Engineer: The target is the CGNR zinc finger protein from Actinomycetospora, possibly just one domain of it: MSTIEVSRREQAAWSTREHVRRMAVSAFGAIEAIEPVEGFHGLSRPVLDEPLAGVQAGRLVAEVATGALREWALRARGAGRTWDEVGAALDLRAEPGGTSRAEAAWEWLVEHRPPAPSPRTGAPSSAVWTCTTCAARVRDTGPFASHPDDRETGHHDYCPRRVAALEAWRTEGGTDA

The starting minibinder is: PRLLTYSEIFDLFQLARDQGFTNEEIYQSFIDYMLKNYEDEDDRKTYLEMLDGIFEYFVKIDQ

Co-folded model of the target and the binder:
């Protein structure tokens, strides 16, 4: 794919992300604020006062886009394209000894079974984010352990968010064992 | 600071354009950022390749 084609697709992706943000404001009640972009003097970016509205908008766009995938795949089928060609357009791959690309496209778009996530990561799942209370980079391992420090590591020692979570855990009968 | 991806560079470049910065002003800001935040020569080379491609794209669409 050419450099120009890559840049056109990236510009389309940027426009889509901006639309999600605007939808969070218009449809889900967020208020837009402005914050400086670290490292780039004079540059600012819009942010949402409530990031959950961005999650709601993103989910709505994903639902609409999934419907559009099905609509256009069916139009392509009506025009004589194969399910294998639809799968190629979705960047699907045939799995050795498993589902063909054509079958995967059918399962995704008609049977509503999206492709399984790659199981090739050997590491335990985690996510990293910056805590807005203590500014530390926090490693989040998900809502599976009972102790707050086992779910989130990397908060500063006396982060009010961490302290509050520990107090809540203790109030609900948690013990350090 | 972490290394910027192609998408992050593109998005910041586009954001700056929307705020009225010229392509040349934006390019220089990315150079300043690289000089301050990237130490490894191979990382700088990769960064410059991405930045140069993005700059050329925006110069071309402005013609």
């Amino acid at each position: 794919m050419s450099t120009i084609e890559v840049s056109r697709r990236e510009q389309a992706a940027w426009s889509t992300r901006e639309h999600v943000r605007r939808m969070a404001v218009s449809a889900f009640g967020a208020i837009e604020a402005i914050e400086p972009v670290e490292g780039f003097h004079g540059l600012s970016r819009p942010v949402l006062d409530e990031p959950l509205a961005g999650v709601q908008a993103g989910r709505l766009v994903a639902e609409v886009a999934t419907g559009a995938l099905r609509e256009w795949a069916l139009r392509a089928r009506g025009a004589g394209r194969t399910w294998d060609e639809v799968g190629a357009a979705l960047d699907l791959r045939a799995e050795p000894g498993g589902t063909s690309r054509a079958e995967a496209a059918w399962e995704w778009l008609v049977e509503h079974r999206p492709p399984a996530p790659s199981p090739r990561t050997g590491a335990p799942s985690s996510a990293v984010w910056t805590c807005t209370t203590c500014a530390a980079r926090v490693r989040d391992t998900g809502p599976f352990a009972s102790h707050p420090d086992d779910r989130e590591t990397g908060h500063h020692d006396y982060c009010p968010r961490r302290v509050a979570a520990l107090e809540a855990w203790r109030t609900e009968g948690g013990t350090d064992a | 600071p972490r290394l910027l991806t192609y998408s992050e560079i593109f998005d910041l470049f586009q954001l700056a354009r929307d705020q009225g910065f010229t392509n040349e002003e934006i390019y220089q800001s990315f150079i300043d950022y690289m000089l301050k935040n990237y130490e490894d020569e191979d990382d700088r080379k990769t960064y410059l390749e991405m930045l140069d491609g993005i700059f050329e794209y925006f110069v071309k669409i402005d013609q």

Analyst: All the structures and outcomes we discuss are computed, and none is measured in an experiment.

Engineer: What does Tyr57Leu do in the binder's third helix?

Analyst: It is predicted to impair binding. Tyrosine lies against target Ser7, Arg8 and Gln11 and hydrogen-bonds to that glutamine. Leucine, shorter and without a hydroxyl, reaches only target Thr3 and Ser7. Binder Phe58 and Ile61 pick up contacts, but binder Tyr6 loses its hold, which suggests the whole patch shifts. The starting design remains our template, the best so far.

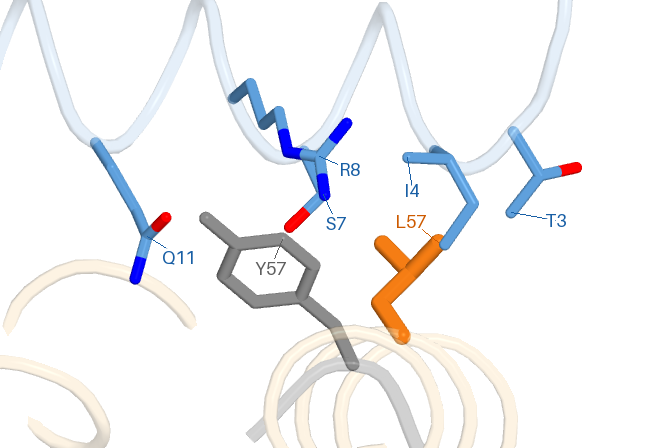
Tyr57Leu near target Thr3, Ser7, Arg8 and Gln11, with the old side chain in gray, the new one in orange and target residues in blue. These views use one predicted model apiece and draw its polar contacts as dashes; a bond that most other predictions lack is treated as absent in the text.

Engineer: And Tyr33Leu, in the second helix?

Analyst: The calculation disfavors it, so tyrosine stays. The ring covers Gly39 and Phe40 in a target loop, whereas leucine meets only Phe40. That is less coverage, though one substitution can't establish it as the cause.

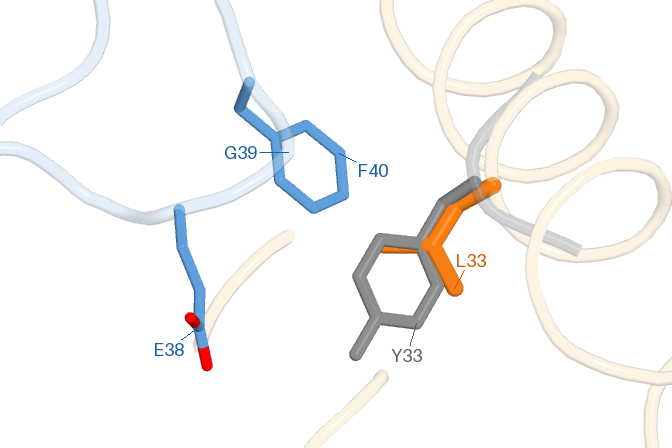
Tyr33Leu beside target Glu38, Gly39 and Phe40.

Engineer: How does Phe58Met fare in the third helix?

Analyst: Predicted binding is about the same, and the template stands. Phenylalanine only grazes target Gln11, and methionine makes no lasting contact, so there seems to be little direct interaction to lose.

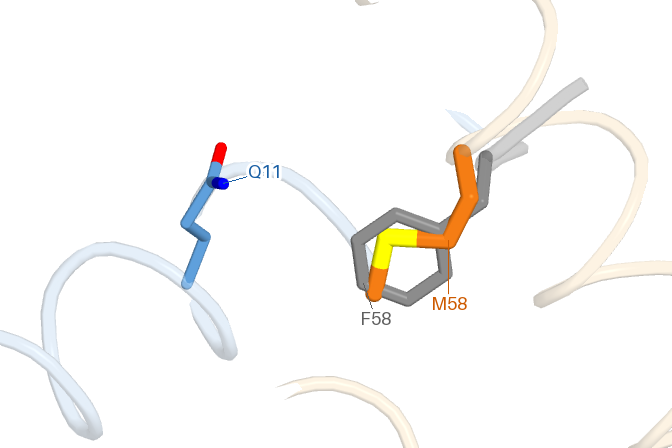
Phe58Met with target Gln11.

Engineer: What about Asp11Gln, in the first helix?

Analyst: That change is expected to enhance affinity. Aspartate touches target Trp14 and forms a salt bridge with target Arg17, but it also sits close to the negative charge of target Glu10. Neutral glutamine gives up the salt bridge while resting against both Trp14 and Arg17. Relief from the repulsion probably outweighs the lost charge pair. This candidate becomes the template.

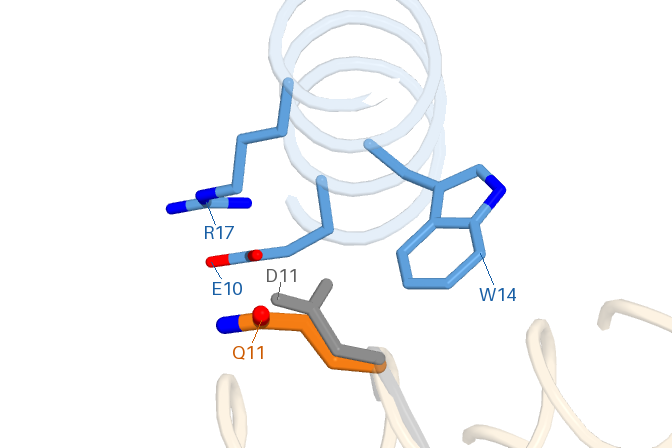
Asp11Gln among target Glu10, Trp14 and Arg17.

Engineer: What happens next door, with Leu12Ser?

Analyst: Binding is predicted to diminish sharply, so we keep leucine. It presses against target Phe40, while serine only brushes target Leu43. A small polar side chain likely leaves this hydrophobic part of the target loop poorly covered.

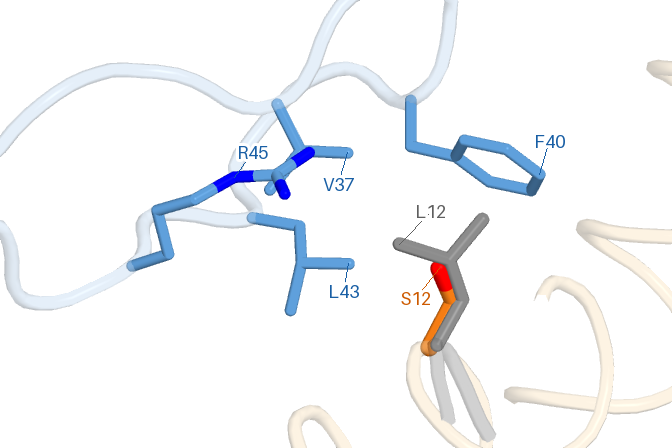
Leu12Ser with target Val37, Phe40, Leu43 and Arg45.

Engineer: Further along that helix, how does Gln14Ile compare?

Analyst: It is expected to reduce affinity and isn't carried forward. Binder Gln14 hydrogen-bonds to target Gln11 and leans on target Trp14. Isoleucine touches both, but its side chain can't form a hydrogen bond. Binder Asp18 also loses its bond to Trp14, although it escapes the like charge of target Glu18. The missing polar interactions may account for the drop.

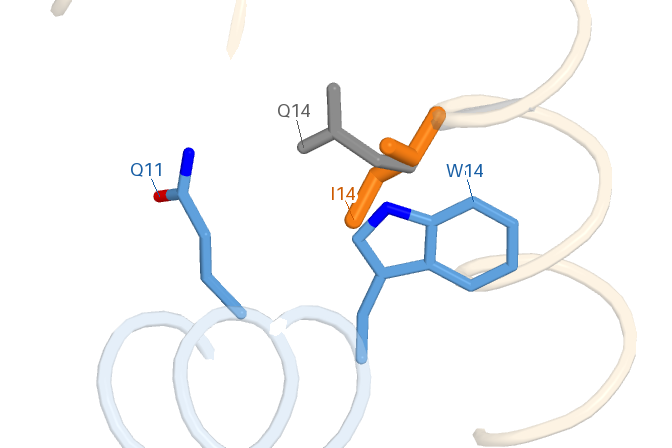
Gln14Ile against target Gln11 and Trp14.

Engineer: Back at binder position 33, what does Tyr33Asn give?

Analyst: The calculation finds little difference, and the template keeps its tyrosine. Like leucine, asparagine retains the contact with target Phe40 and loses the one with Gly39. Losing Gly39 therefore isn't enough to explain the leucine result, and the contacts don't show why the two differ.

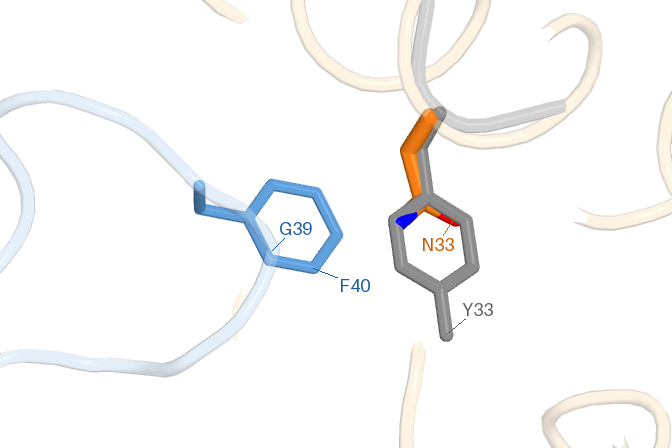
Tyr33Asn beside target Gly39 and Phe40.

Engineer: And Phe21Trp, in the loop after the first helix?

Analyst: It leaves predicted affinity roughly where it is. Phenylalanine skims target Gly42 and Leu43, and the larger tryptophan settles against them. Fuller contact here brings no clear benefit, so the template is unchanged.

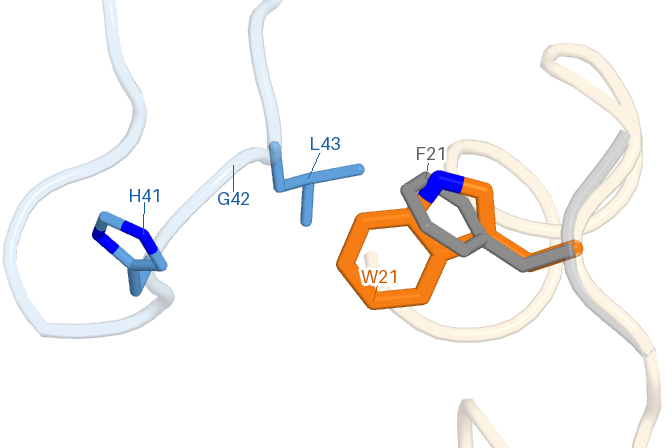
Phe21Trp near target His41, Gly42 and Leu43.

Engineer: What is the outcome for Phe10Ser, in the first helix?

Analyst: This candidate is disfavored by the calculation and set aside. The phenyl ring spans Ser7, Glu10 and Gln11 on the target helix. Serine touches target Glu10 and Trp14 instead, and binder Gln14 loses its hydrogen bond to target Gln11. The ring appears both to cover this surface and to help position a neighbor.

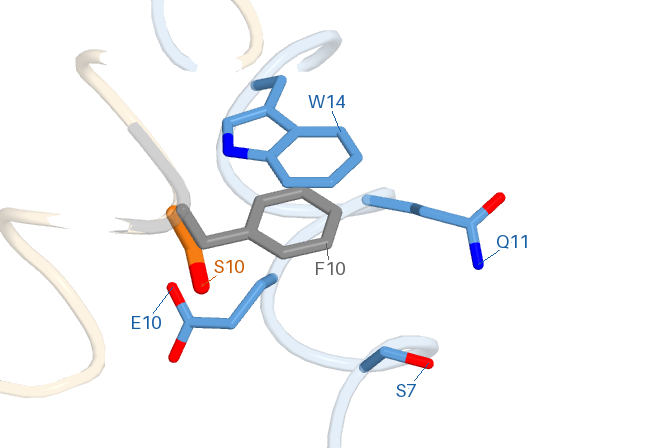
Phe10Ser with target Ser7, Glu10, Gln11 and Trp14.

Engineer: How about Phe10Val at the same spot?

Analyst: Valine is also predicted to impair binding, so phenylalanine remains. Of the ring's partners it keeps only target Glu10, and a new hydrogen bond from binder Tyr6 to the backbone of target Thr3 doesn't make up the difference. Being hydrophobic seems insufficient without the ring's size and reach.

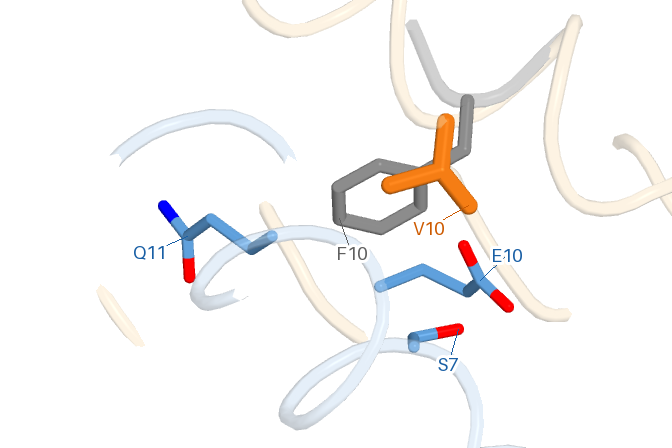
Phe10Val facing target Ser7, Glu10 and Gln11.

Engineer: What does Ser29Ile do in the second helix?

Analyst: No real change in affinity is expected, and serine is retained. It sits at the fringe of target Phe40, and isoleucine makes only glancing contact with Phe40 and His41. Binder Leu4 also comes against Phe40, with no evident gain.

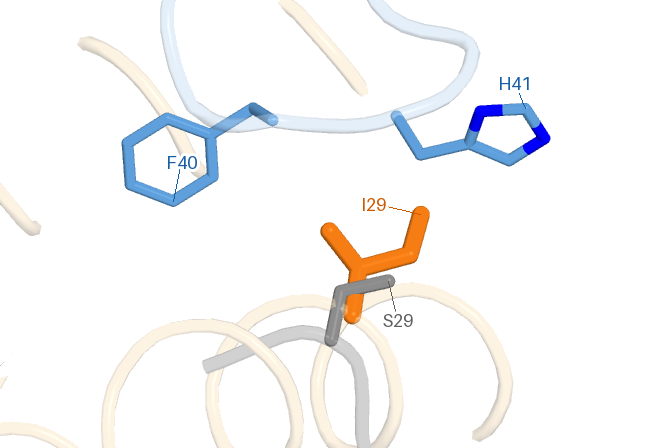
Ser29Ile near target Phe40 and His41.

Engineer: Returning to the third helix, what about Phe58Thr?

Analyst: Threonine is predicted to diminish binding, so the template stays. Like methionine, it has no stable contact with the target, so losing the light touch on target Gln11 is an unlikely cause. Here, though, binder Gln14 and Asp18 lose their hydrogen bonds to target Gln11 and Trp14, respectively. A large hydrophobic residue at 58 may support the binder's first helix in a way that small, branched threonine can't.

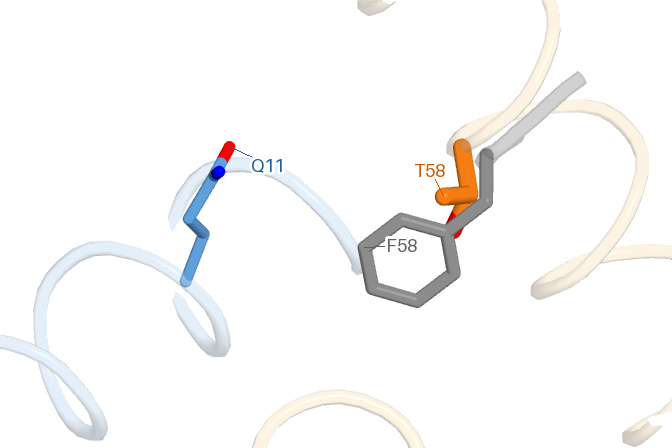
Phe58Thr with target Gln11.

Engineer: And Phe10Lys, in the first helix?

Analyst: It is expected to reduce affinity greatly, and it is dropped. Lysine forms a salt bridge with target Glu10, and binder Tyr57 gains a hydrogen bond to the same residue. But the ring's broad contact is gone, binder Tyr6 loses its grip on target Val6, Ser7 and Glu10, and binder Arg2 ends up near the like charge of target Arg137. The binder seems to shift, and a charge pair looks like a poor substitute for the ring.

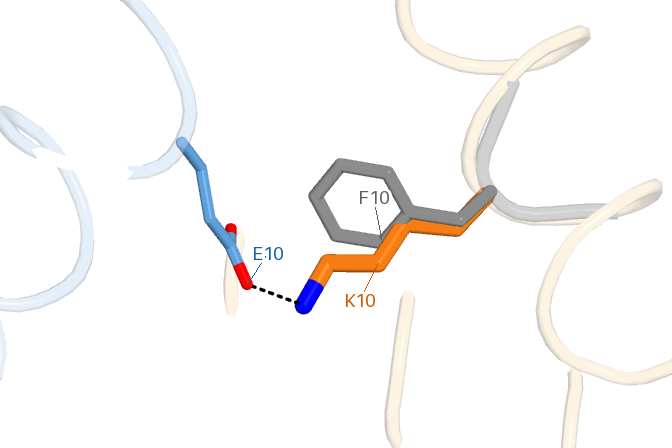
Phe10Lys with target Glu10, the old binder overlaid on the new pose.

Engineer: How does Asp18Val do, toward the end of that helix?

Analyst: The calculation neither favors nor disfavors it, so aspartate stays. It hydrogen-bonds to target Trp14 but lies near the negative target Glu18. Valine removes both the bond and the repulsion and simply rests on Trp14, while binder Gln11 gains hydrogen bonds to target Glu10. The gains and losses plausibly cancel.

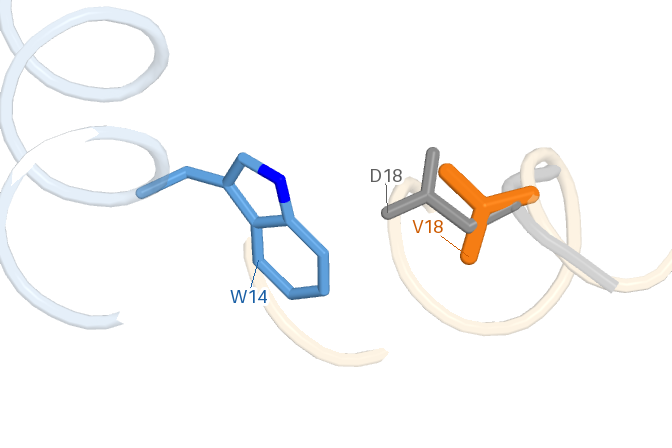
Asp18Val beside target Trp14.

Engineer: What about Ser7Asn, near that helix's start?

Analyst: Binding is predicted to be impaired, and we keep serine. Both side chains hydrogen-bond to target Glu10, and asparagine adds some packing against it. These contacts don't explain the loss.

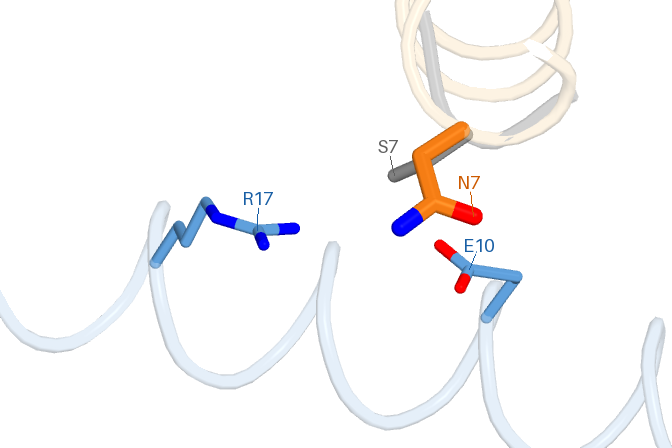
Ser7Asn with target Glu10 and Arg17.

Engineer: And Ala16Val, also in the first helix?

Analyst: The calculation strongly disfavors it, leaving the template as it is. Alanine just reaches target Leu43, while valine makes fuller contact, which on its own wouldn't suggest a penalty. Perhaps the extra bulk crowds the target loop or the binder's own core. Valine is also less suited to a helix than alanine.

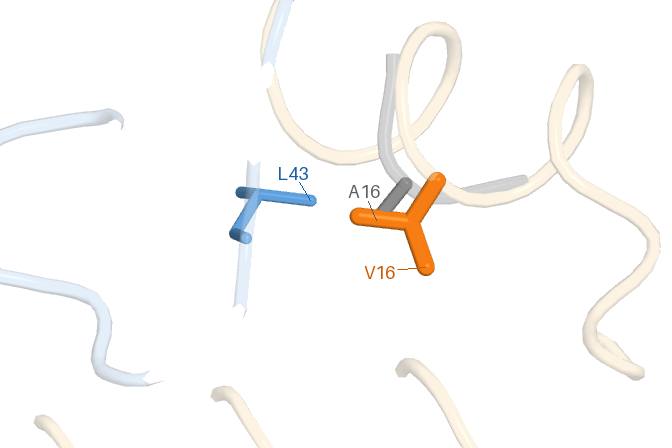
Ala16Val next to target Leu43.

Engineer: What does Phe30His do in the second helix?

Analyst: It is predicted to boost binding, and this candidate becomes the template. Both rings lie against target Phe40, so the contacts don't reveal the reason. Histidine is smaller and more polar while still aromatic, which may fit this spot better.

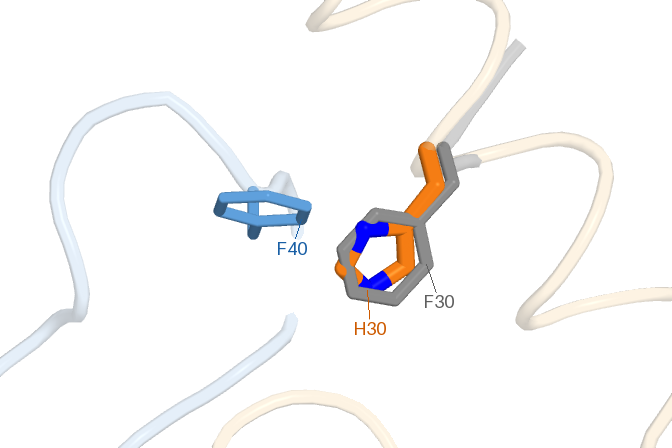
Phe30His against target Phe40.

Engineer: Which design is best overall?

Analyst: The one carrying Asp11Gln and Phe30His. It is predicted to bind far better than the starting design, and its modelled interface is confident. Its sequence is: PRLLTYSEIFQLFQLARDQGFTNEEIYQSHIDYMLKNYEDEDDRKTYLEMLDGIFEYFVKIDQ

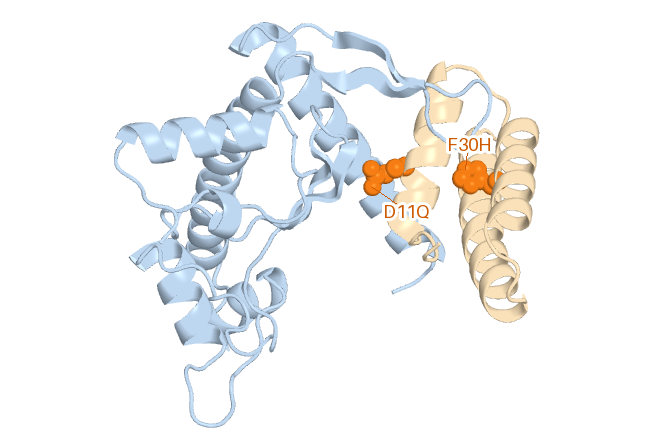
The whole final complex, with the target in pale blue, the binder in pale orange and the Asp11Gln and Phe30His side chains as orange spheres.

Engineer: So what does this target want from a binder?

Analyst: The predictions favor covering both the target's helix from Val6 to Glu18 and its stretch from Gly39 to Arg45. Against the helix, they favor large aromatics at binder positions 10 and 57, serine at 7, hydrogen-bonding glutamine at 14, and neutral glutamine over aspartate at 11. Binder Tyr6 also contacts this helix, though no candidate changes it.

Around target Phe40 and Leu43, they favor hydrophobic leucine at binder position 12, small alanine at 16 and histidine over phenylalanine at 30. Position 33 accepts tyrosine or asparagine better than leucine. Binder Leu15 lies against target Trp14, Leu43 and Arg45, and binder Gln19 hydrogen-bonds to the backbone of target Ser44, but alternatives to both are untested. Binder positions 18, 21 and 29 tolerate the changes tried, and 58 seems to need a large hydrophobic side chain despite its scant target contact.

The predictions argue most strongly against serine at binder position 12, valine at 16 and lysine at 10. At this site, an added contact or salt bridge is no guarantee of better predicted binding.